Target, PTS sugar transporter subunit IIB from Erysipelotrichaceae: MKILLLCCFGVSVDVLKKRMLQQIEEEQLDYTISVSALSEASLTGKDADVILLTPQVRFNLSKIKSLFPEKEVSCIDAQDFKQGNGQAVIAFVKNYLGNKDKK

Starting nanobody: QVQLQESGGGLVQAGGSLRLSCAASERTSDFHLMGWFRQAPGREREFLAQISWFKGRTYYAESVKDRTTISRDNAKNTVYLEMNNLNADDTGIYFCAAIDGYTSGRAEKYAYWGQGTQVTVSS

The predicted pose of the binder on its target:
């Protein structure tokens, strides 16, 4: 499972990414995380299974969904991003995957 | 850009030991998992061992776990592989690899790779 974080120039995701990685290790999930600028999304999104936009680029959600209609494309909750709540973001991804399997 | 540099390879006698080092060119704060693989001529790349950065959890391939140790020195950004009781089947190129994530020894998940170091076991 490859998670792509899409962000804009000058936005740091380092704190959130580190806390997501800590949660991934704690739960021993077979997940990886990569980070990409929105401008590179058409290339970097090809290898991703889940694409998460930071709140700063939320207005691009429809565009990214149209590029990858078969993939999960969502925006990270603004409060989770501000607080660096890696646990909540990982819980969201797990919940999506669980629901996908039921359909 | 992260570069991984393996060292410590060479010629060893059967029954001997190897100790390989893998140094990262940058701080590994972006790395979560580092691993060792090897590839014999004409064979697929084989997982040997991995170690996580935050918890130091290790995972070993069943075929080598009784004679293999992976360890790390976070201050030096270096991961080590020790393997004892070598035989001819241990001959190959040994690769260090890294990824931001977790996997159970799957090579296709690893994003960063060293150039490899040759280990040759003679009888």

Residues are numbered sequentially along each chain, without an antibody scheme. The site on the target runs from a helix (Lys17 to Glu26) through a loop (Gln28 to Asp30) into a strand (Tyr31 to Ile33). The nanobody's CDR1 and CDR2 face the helix, while CDR3 pairs with the strand and reaches both loop and helix. All structures and outcomes here are computational predictions, which real binding may not follow. Each step mutates the best design so far, called the template.

## Step 1: F54D and R106Y

F54D with R106Y counts as a heavy loss in predicted binding. In the template, Phe54 of CDR2 lies against target Gln22 and Glu25, and Arg106 of CDR3 forms a salt bridge with target Asp30. The variant cannot be placed reliably, but it plausibly suffers from bringing a carboxylate near Glu25 while removing a favorable positive charge.

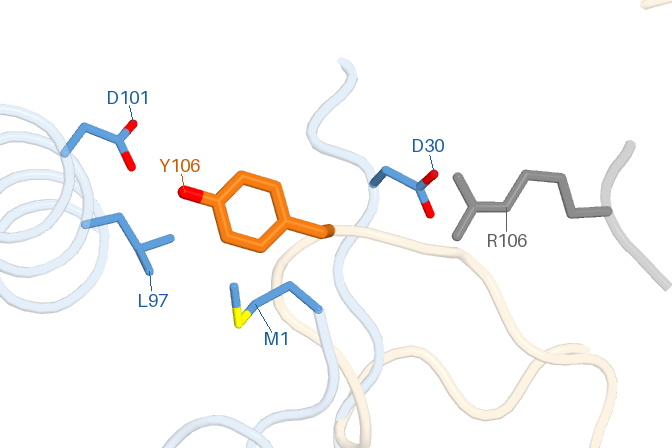
R106Y overlaid on the template's pose near target Met1 and Asp30, with the old side chain gray, the new one orange and target residues blue. Each close-up shows one of several predicted models, with close polar atoms joined by dashes; the discussion ignores those that don't recur across predictions.

## Step 2: E108Y and K109Y

With E108Y and K109Y in place, the binder is predicted to underperform the template. Both positions are peripheral in CDR3: Glu108 has no stable contact, and Lys109 only grazes target Met1, Asp30 and Thr32. The variant's pose is uncertain, and such weak contacts do not explain the loss.

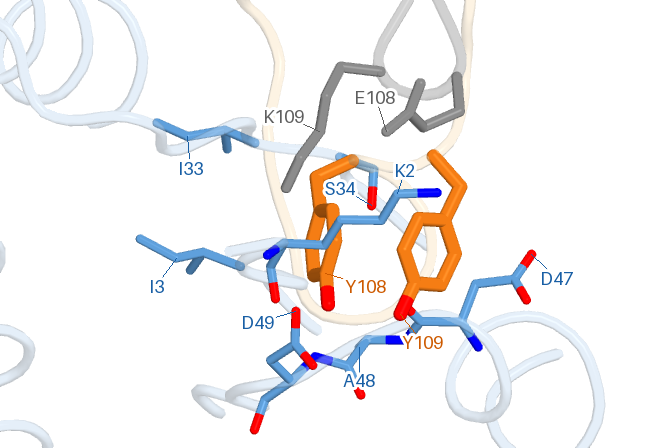
E108Y and K109Y overlaid on the template's pose near target Lys2, Ile33 and Ser34.

## Step 3: H32R and T103S

H32R with T103S yields a binder expected to grip the target far less firmly. His32 of CDR1 rests on target Leu21 and Glu25 and hydrogen bonds to the latter, while Thr103 of CDR3 brushes target Asp30. No dependable pose emerges. Arginine could complement Glu25 in charge, but may be too long for this space.

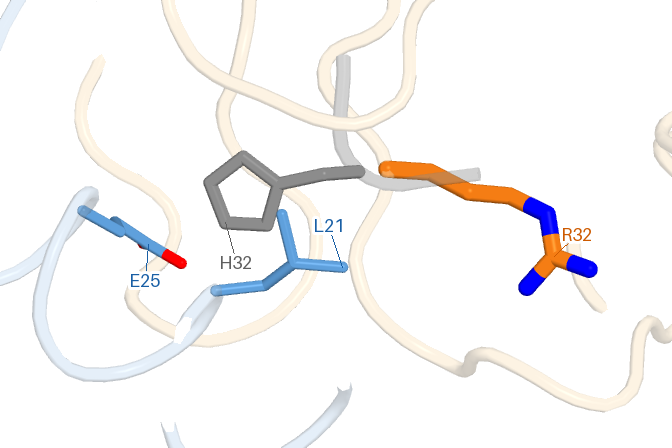
H32R beside target Leu21 and Glu25.

## Step 4: R57K and I99L

The variant carrying R57K and I99L is predicted to bind about as strongly as the template, which is retained. Arg57 of CDR2 bonds to the backbone of target Glu25 and forms a salt bridge with Glu26, whereas lysine only skims Glu25. In CDR3, Leu99 meets target Thr32 as isoleucine does, and Asp100 loses contact with target Leu21. The arginine's bonds appear dispensable here.

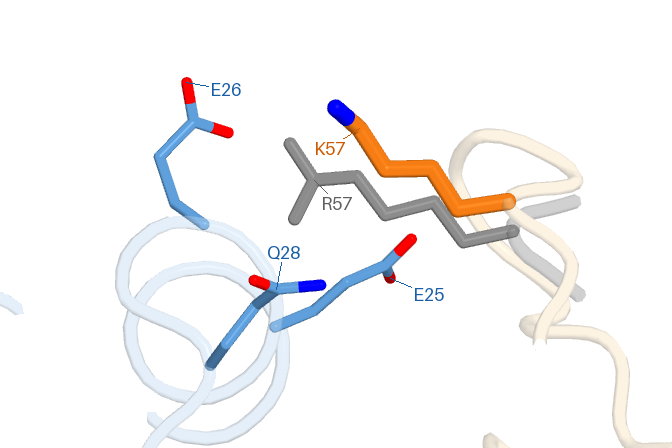
R57K beside target Glu25, Glu26 and Gln28.

## Step 5: H32S and I99L

For H32S with I99L, computed binding shows a large gain, and this variant becomes the template. Ser32 keeps the contact with target Leu21 but gives up histidine's interactions with Glu25. Leu99 makes only slight contact with target Thr32, and binder Phe54 now reaches target Lys18. Since I99L brings no gain in step 4, serine is the likelier cause, perhaps because a small side chain lets the neighboring loops settle against the helix.

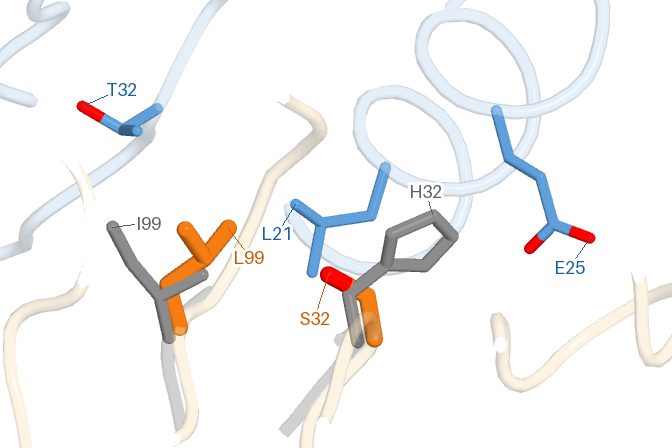
H32S and I99L beside target Leu21, Glu25 and Thr32.

## Step 6: R57P and Y102S

R57P with Y102S brings a large loss in predicted affinity. Arg57 bonds to the backbone of target Glu25. Tyr102 of CDR3 lies across target Gln28 and Leu29, hydrogen bonds to Gln28 and pairs with the Tyr31 backbone. Although the variant's pose is unresolved, serine cannot cover the same surface, and proline may distort CDR2.

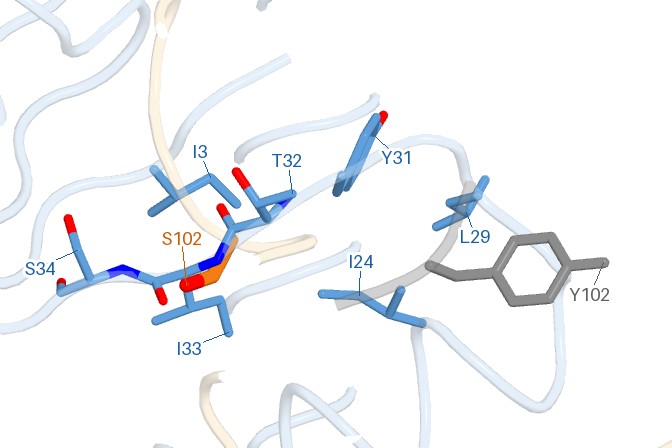
Y102S overlaid on the template's pose near target Ile24, Leu29 and Tyr31.

## Step 7: S52T and W53K

S52T with W53K rates as a win for predicted binding, and both are carried forward. In CDR2, Thr52 preserves serine's contact and hydrogen bond with target Glu25, while Lys53 makes a backbone hydrogen bond to that residue, which tryptophan only grazes. Binder Asp30 gains contact with target Leu21 and Arg57 regains its salt bridge with target Glu26, though Tyr102 loses its bond to target Gln28. A more positive CDR2 may suit this acidic end of the helix, but neither mutation is tested alone.

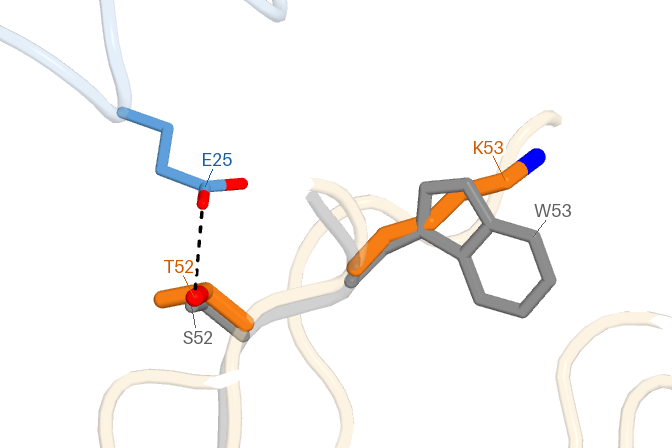
S52T and W53K beside target Glu25.

## Step 8: D30N and G101E

With D30N and G101E in place, the binder is expected to fall far short of the template. Binder Asp30, in CDR1, rests on target Leu21, and Gly101 of CDR3 lies lightly against target Leu21, Ile24, Tyr31 and Thr32. The variant has no trustworthy pose. Glutamate is the likelier problem, as it would force bulk and charge into a largely nonpolar space between helix and strand.

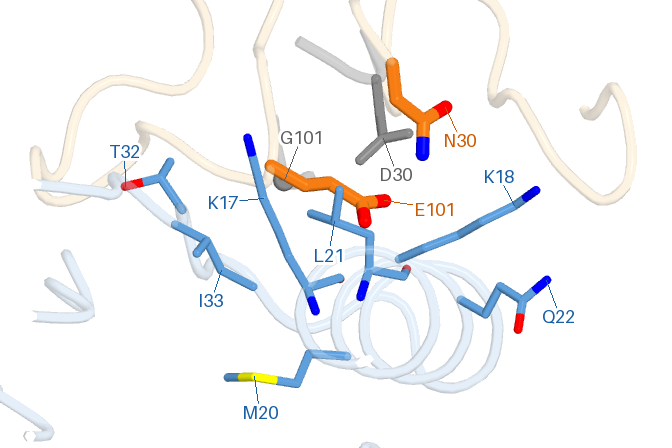
G101E and D30N overlaid on the template's pose near target Lys17, Leu21 and Ile33.

## Step 9: S32H and R106K

S32H with R106K yields a binder predicted to hold the target much less firmly. The restored histidine touches target Leu21 and Glu25, where serine meets only Leu21, and binder Asp100 loses its contact with Leu21. Lys106 keeps the salt bridge to target Asp30. The result agrees with a preference for a small residue at 32, although lysine may share responsibility.

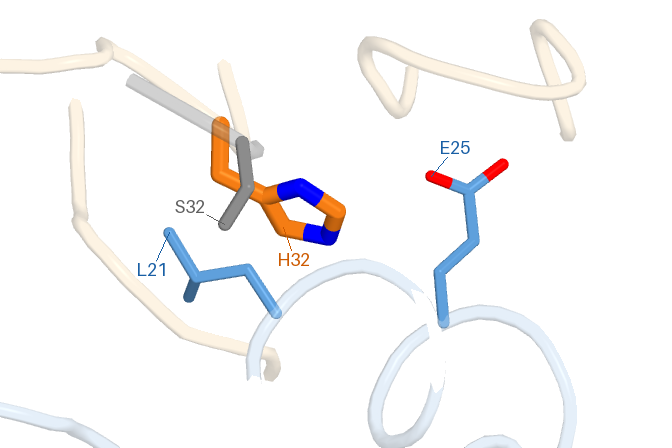
S32H beside target Leu21 and Glu25.

## Step 10: F54R and D100W

The F54R and D100W variant binds far more weakly in the model. Phe54 spans target Lys18, Leu21, Gln22 and Glu25, whereas arginine reaches only Gln22 and Glu25 and lacks the backbone bond to Glu25. Trp100 still touches target Lys17 and Leu21 and pairs with the Ile33 backbone, but cannot form aspartate's salt bridge with Lys17. Binder Asp30 and Ser32 also leave Leu21, suggesting that the added bulk displaces CDR1.

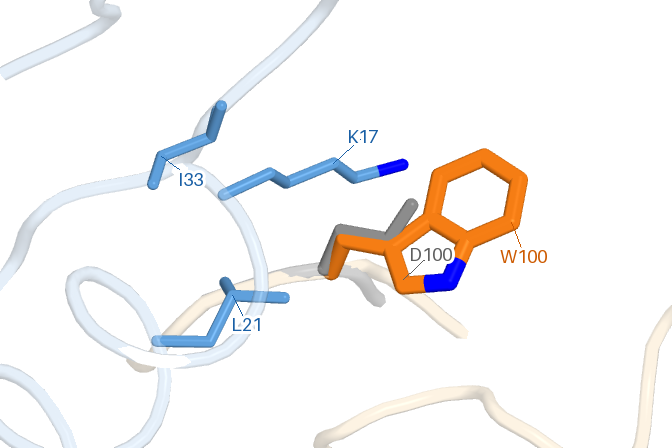
D100W beside target Lys17, Leu21 and Ile33.

## Step 11: S32N and F54M

For S32N with F54M, predicted binding shows a loss relative to the template. Asn32 touches target Leu21 as serine does. Met54 retains target Gln22 and Glu25, including the backbone bond, but no longer covers Lys18 or Leu21. Either the reduced coverage or the larger residue at 32 could be responsible.

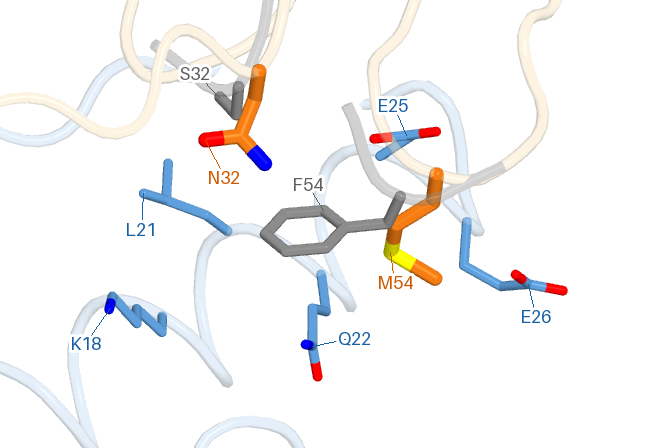
F54M and S32N beside target Lys18, Leu21, Gln22 and Glu25.

## Step 12: S104R and K109V

S104R with K109V gives a gain in predicted affinity and becomes the template. Ser104 of CDR3 has no lasting contact, whereas arginine is long enough to hydrogen bond with target Gln28. Val109 surrenders the salt bridge that lysine makes with target Asp30 in the outgoing template and only brushes Thr32, from which binder Leu99 also eases away. The new bond may outweigh these losses, though the two mutations cannot be separated.

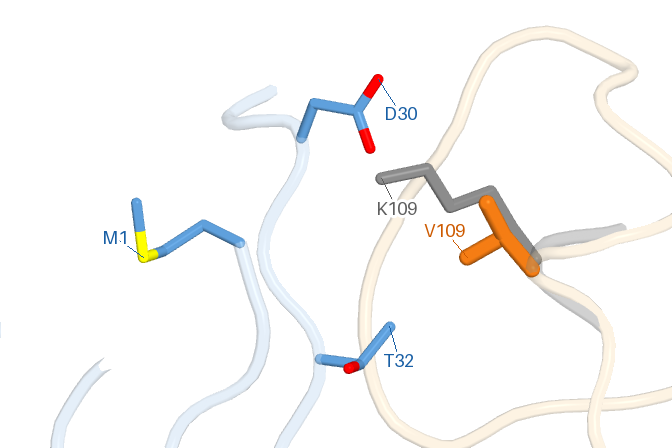
K109V beside target Met1, Asp30 and Thr32.

## Step 13: G101P and R106K

G101P with R106K counts as a severe loss in predicted binding, with no reliable pose. Lysine can keep Arg106's salt bridge to target Asp30, as step 9 shows, so suspicion falls mainly on proline. It would crowd the space Gly101 occupies beside target Leu21 and Ile24 and constrain the backbone where CDR3 pairs with the strand.

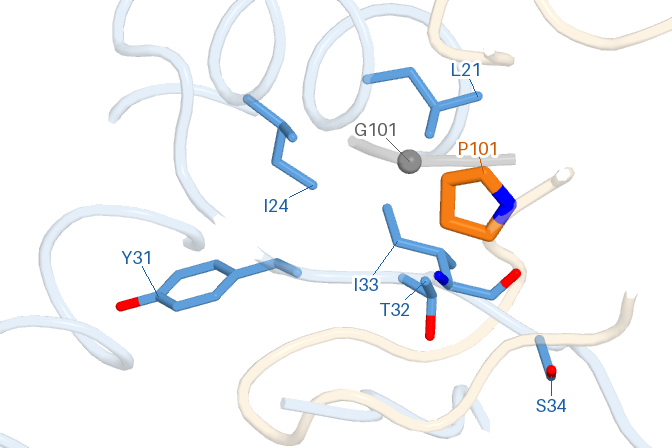
G101P overlaid on the template's pose near target Leu21, Ile24, Tyr31 and Thr32.

## Step 14: Y102G and T103R

With Y102G and T103R in place, the binder is predicted to perform far below the template. Gly102 keeps the backbone pairing with target Tyr31 but loses the ring's contact with Gln28 and Leu29. Arg103 merely grazes target Asp30, to which threonine hydrogen bonds. Binder Arg104 and Arg106 lose their bonds to the same loop, and new contacts from Lys55, Arg57 and Leu99 do not compensate. Backbone pairing alone seems insufficient here.

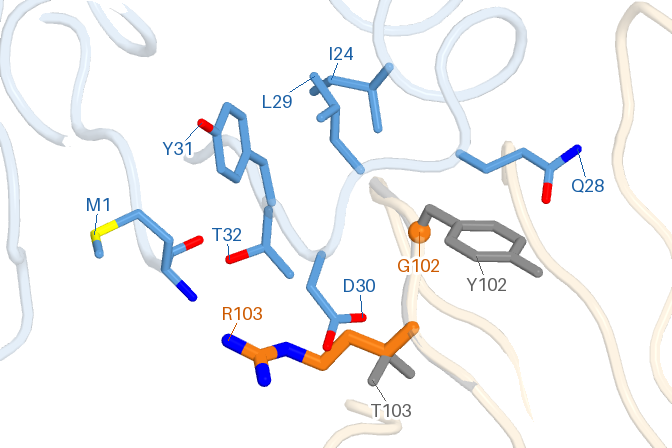
Y102G and T103R beside target Gln28, Leu29, Asp30 and Tyr31.

## Step 15: D30Y and T103F

D30Y with T103F yields a binder with a much weaker modelled grip. Tyr30 keeps target Leu21 and adds contact with Lys18 and a bond to the Asp14 backbone, while binder Lys55 and Arg57 gain interactions with target Glu25. However, Phe103 lies against target Asp30 without threonine's hydrogen bond, and Arg106 loses its salt bridge there. Leaving that carboxylate without these partners probably costs more than the new contacts return.

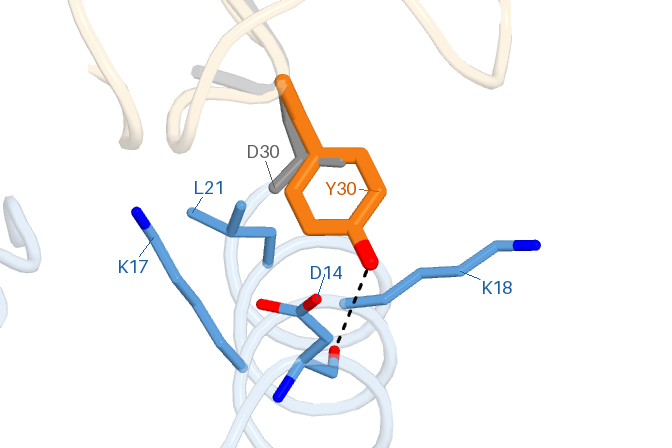
D30Y beside target Asp14, Lys18 and Leu21.

## Step 16: F54R and Y102F

The F54R and Y102F variant is computed to bind about as strongly as the template, which stays. Arg54 gives up target Lys18 and Leu21, but this time keeps the backbone bond to Glu25 and adds a salt bridge with it, plausibly an even exchange. Phe102 reproduces tyrosine's contacts with target Gln28, Leu29 and Tyr31, so the hydroxyl seems unnecessary. The tolerance of arginine points to D100W as the main liability in step 10.

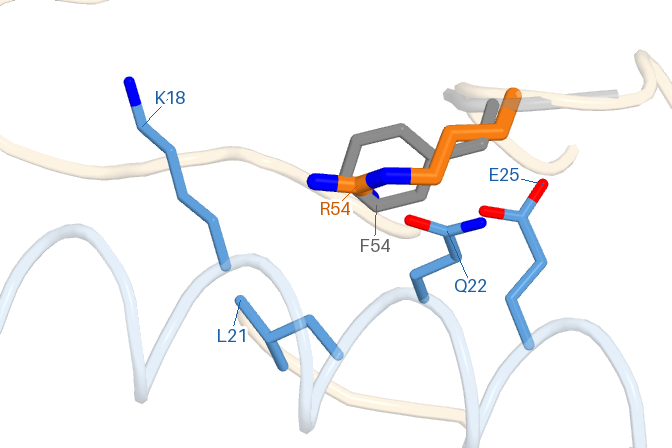
F54R beside target Lys18, Leu21, Gln22 and Glu25.

## Step 17: K55N and L99I

For K55N with L99I, predicted binding is at parity with the template, and neither is adopted. In CDR2, Asn55 keeps lysine's backbone bond to target Glu25 but loses its salt bridge with Glu26. Binder Arg57 also leaves Glu26 for target Gln28, to which Tyr102 now bonds, and Ile99 sits more closely against target Thr32. These rearrangements appear to balance.

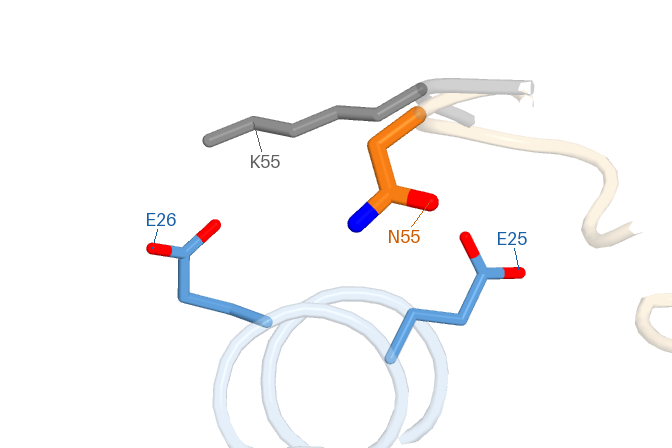
K55N beside target Glu25 and Glu26.

## Step 18: D30N and K55L

D30N with K55L produces essentially no change in predicted affinity, so the template stands. Asn30 rests on target Leu21 like aspartate, which strengthens the case against G101E in step 8. Leu55 keeps the backbone bond and lies against target Glu25 and Glu26, while the salt bridges from binder positions 55 and 57 disappear. Charge pairing with Glu26 again looks optional.

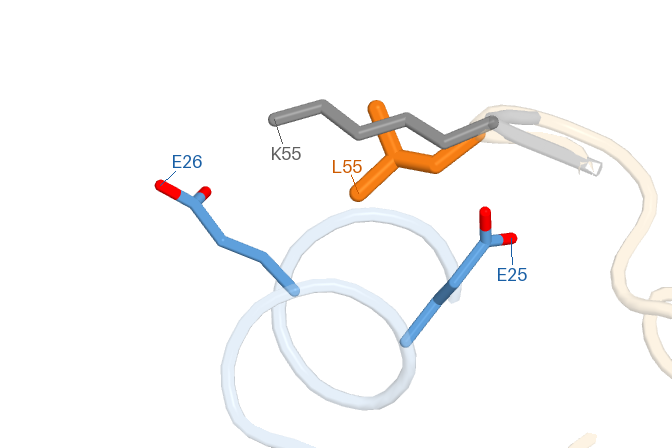
K55L beside target Glu25 and Glu26.

## Step 19: K53W and D100N

K53W with D100N rates as a loss in predicted binding. Trp53 only skims target Glu25, without the backbone bond seen with lysine, and binder Asp30 leaves target Leu21. Asn100 retains Leu21 and the pairing with target Ile33 but loses Lys17 altogether. Because asparagine nearly matches aspartate in size, the missing charge probably contributes, alongside the reversion at 53.

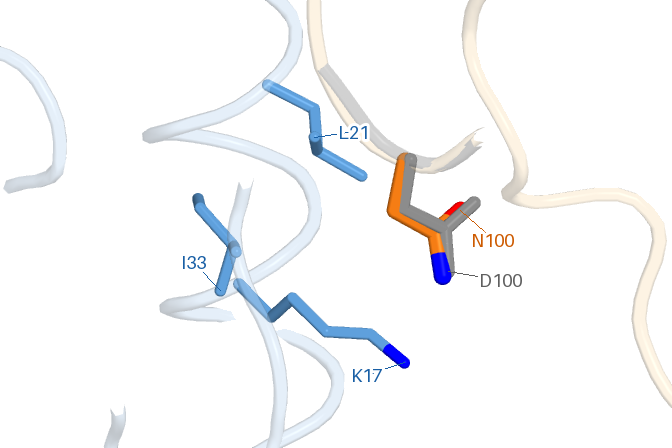
D100N beside target Lys17, Leu21 and Ile33.

## The resulting design

The best design is that of step 12, carrying H32S, S52T, W53K, I99L, S104R and K109V. It has a confidently modelled interface and is predicted to bind far better than the starting nanobody.

Final sequence: QVQLQESGGGLVQAGGSLRLSCAASERTSDFSLMGWFRQAPGREREFLAQITKFKGRTYYAESVKDRTTISRDNAKNTVYLEMNNLNADDTGIYFCAALDGYTRGRAEVYAYWGQGTQVTVSS

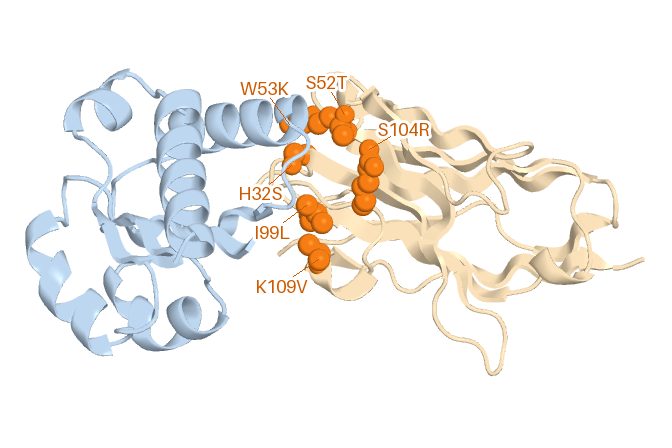
The final complex, with the target pale blue, the binder pale orange and side chains that differ from the start as orange spheres.

Because every step pairs two mutations, preferences at single positions remain inferences. Along the strand and loop, the predictions favor a CDR3 that pairs with the backbones of target Tyr31 and Ile33. This is best supported by aspartate at 100 facing target Lys17, glycine at 101, an aromatic ring at 102 over target Gln28 and Leu29, and Thr103 and Arg106 bonding to target Asp30. Arg104 offers a further bond to Gln28.

On the helix, they favor a small serine at 32 beside target Leu21, and Thr52 and Lys53 within a CDR2 that hydrogen bonds to target Glu25. Position 54 suits phenylalanine, which covers the helix face, or arginine when it pairs with Glu25. Positions 55 and 99 are more permissive, and salt bridges to target Glu26 are replaceable. The changes to avoid are larger residues at 32 or 101, loss of the charge at 100 or the ring at 102, an acid at 54, and bulky residues at 103 that leave target Asp30 without its partners.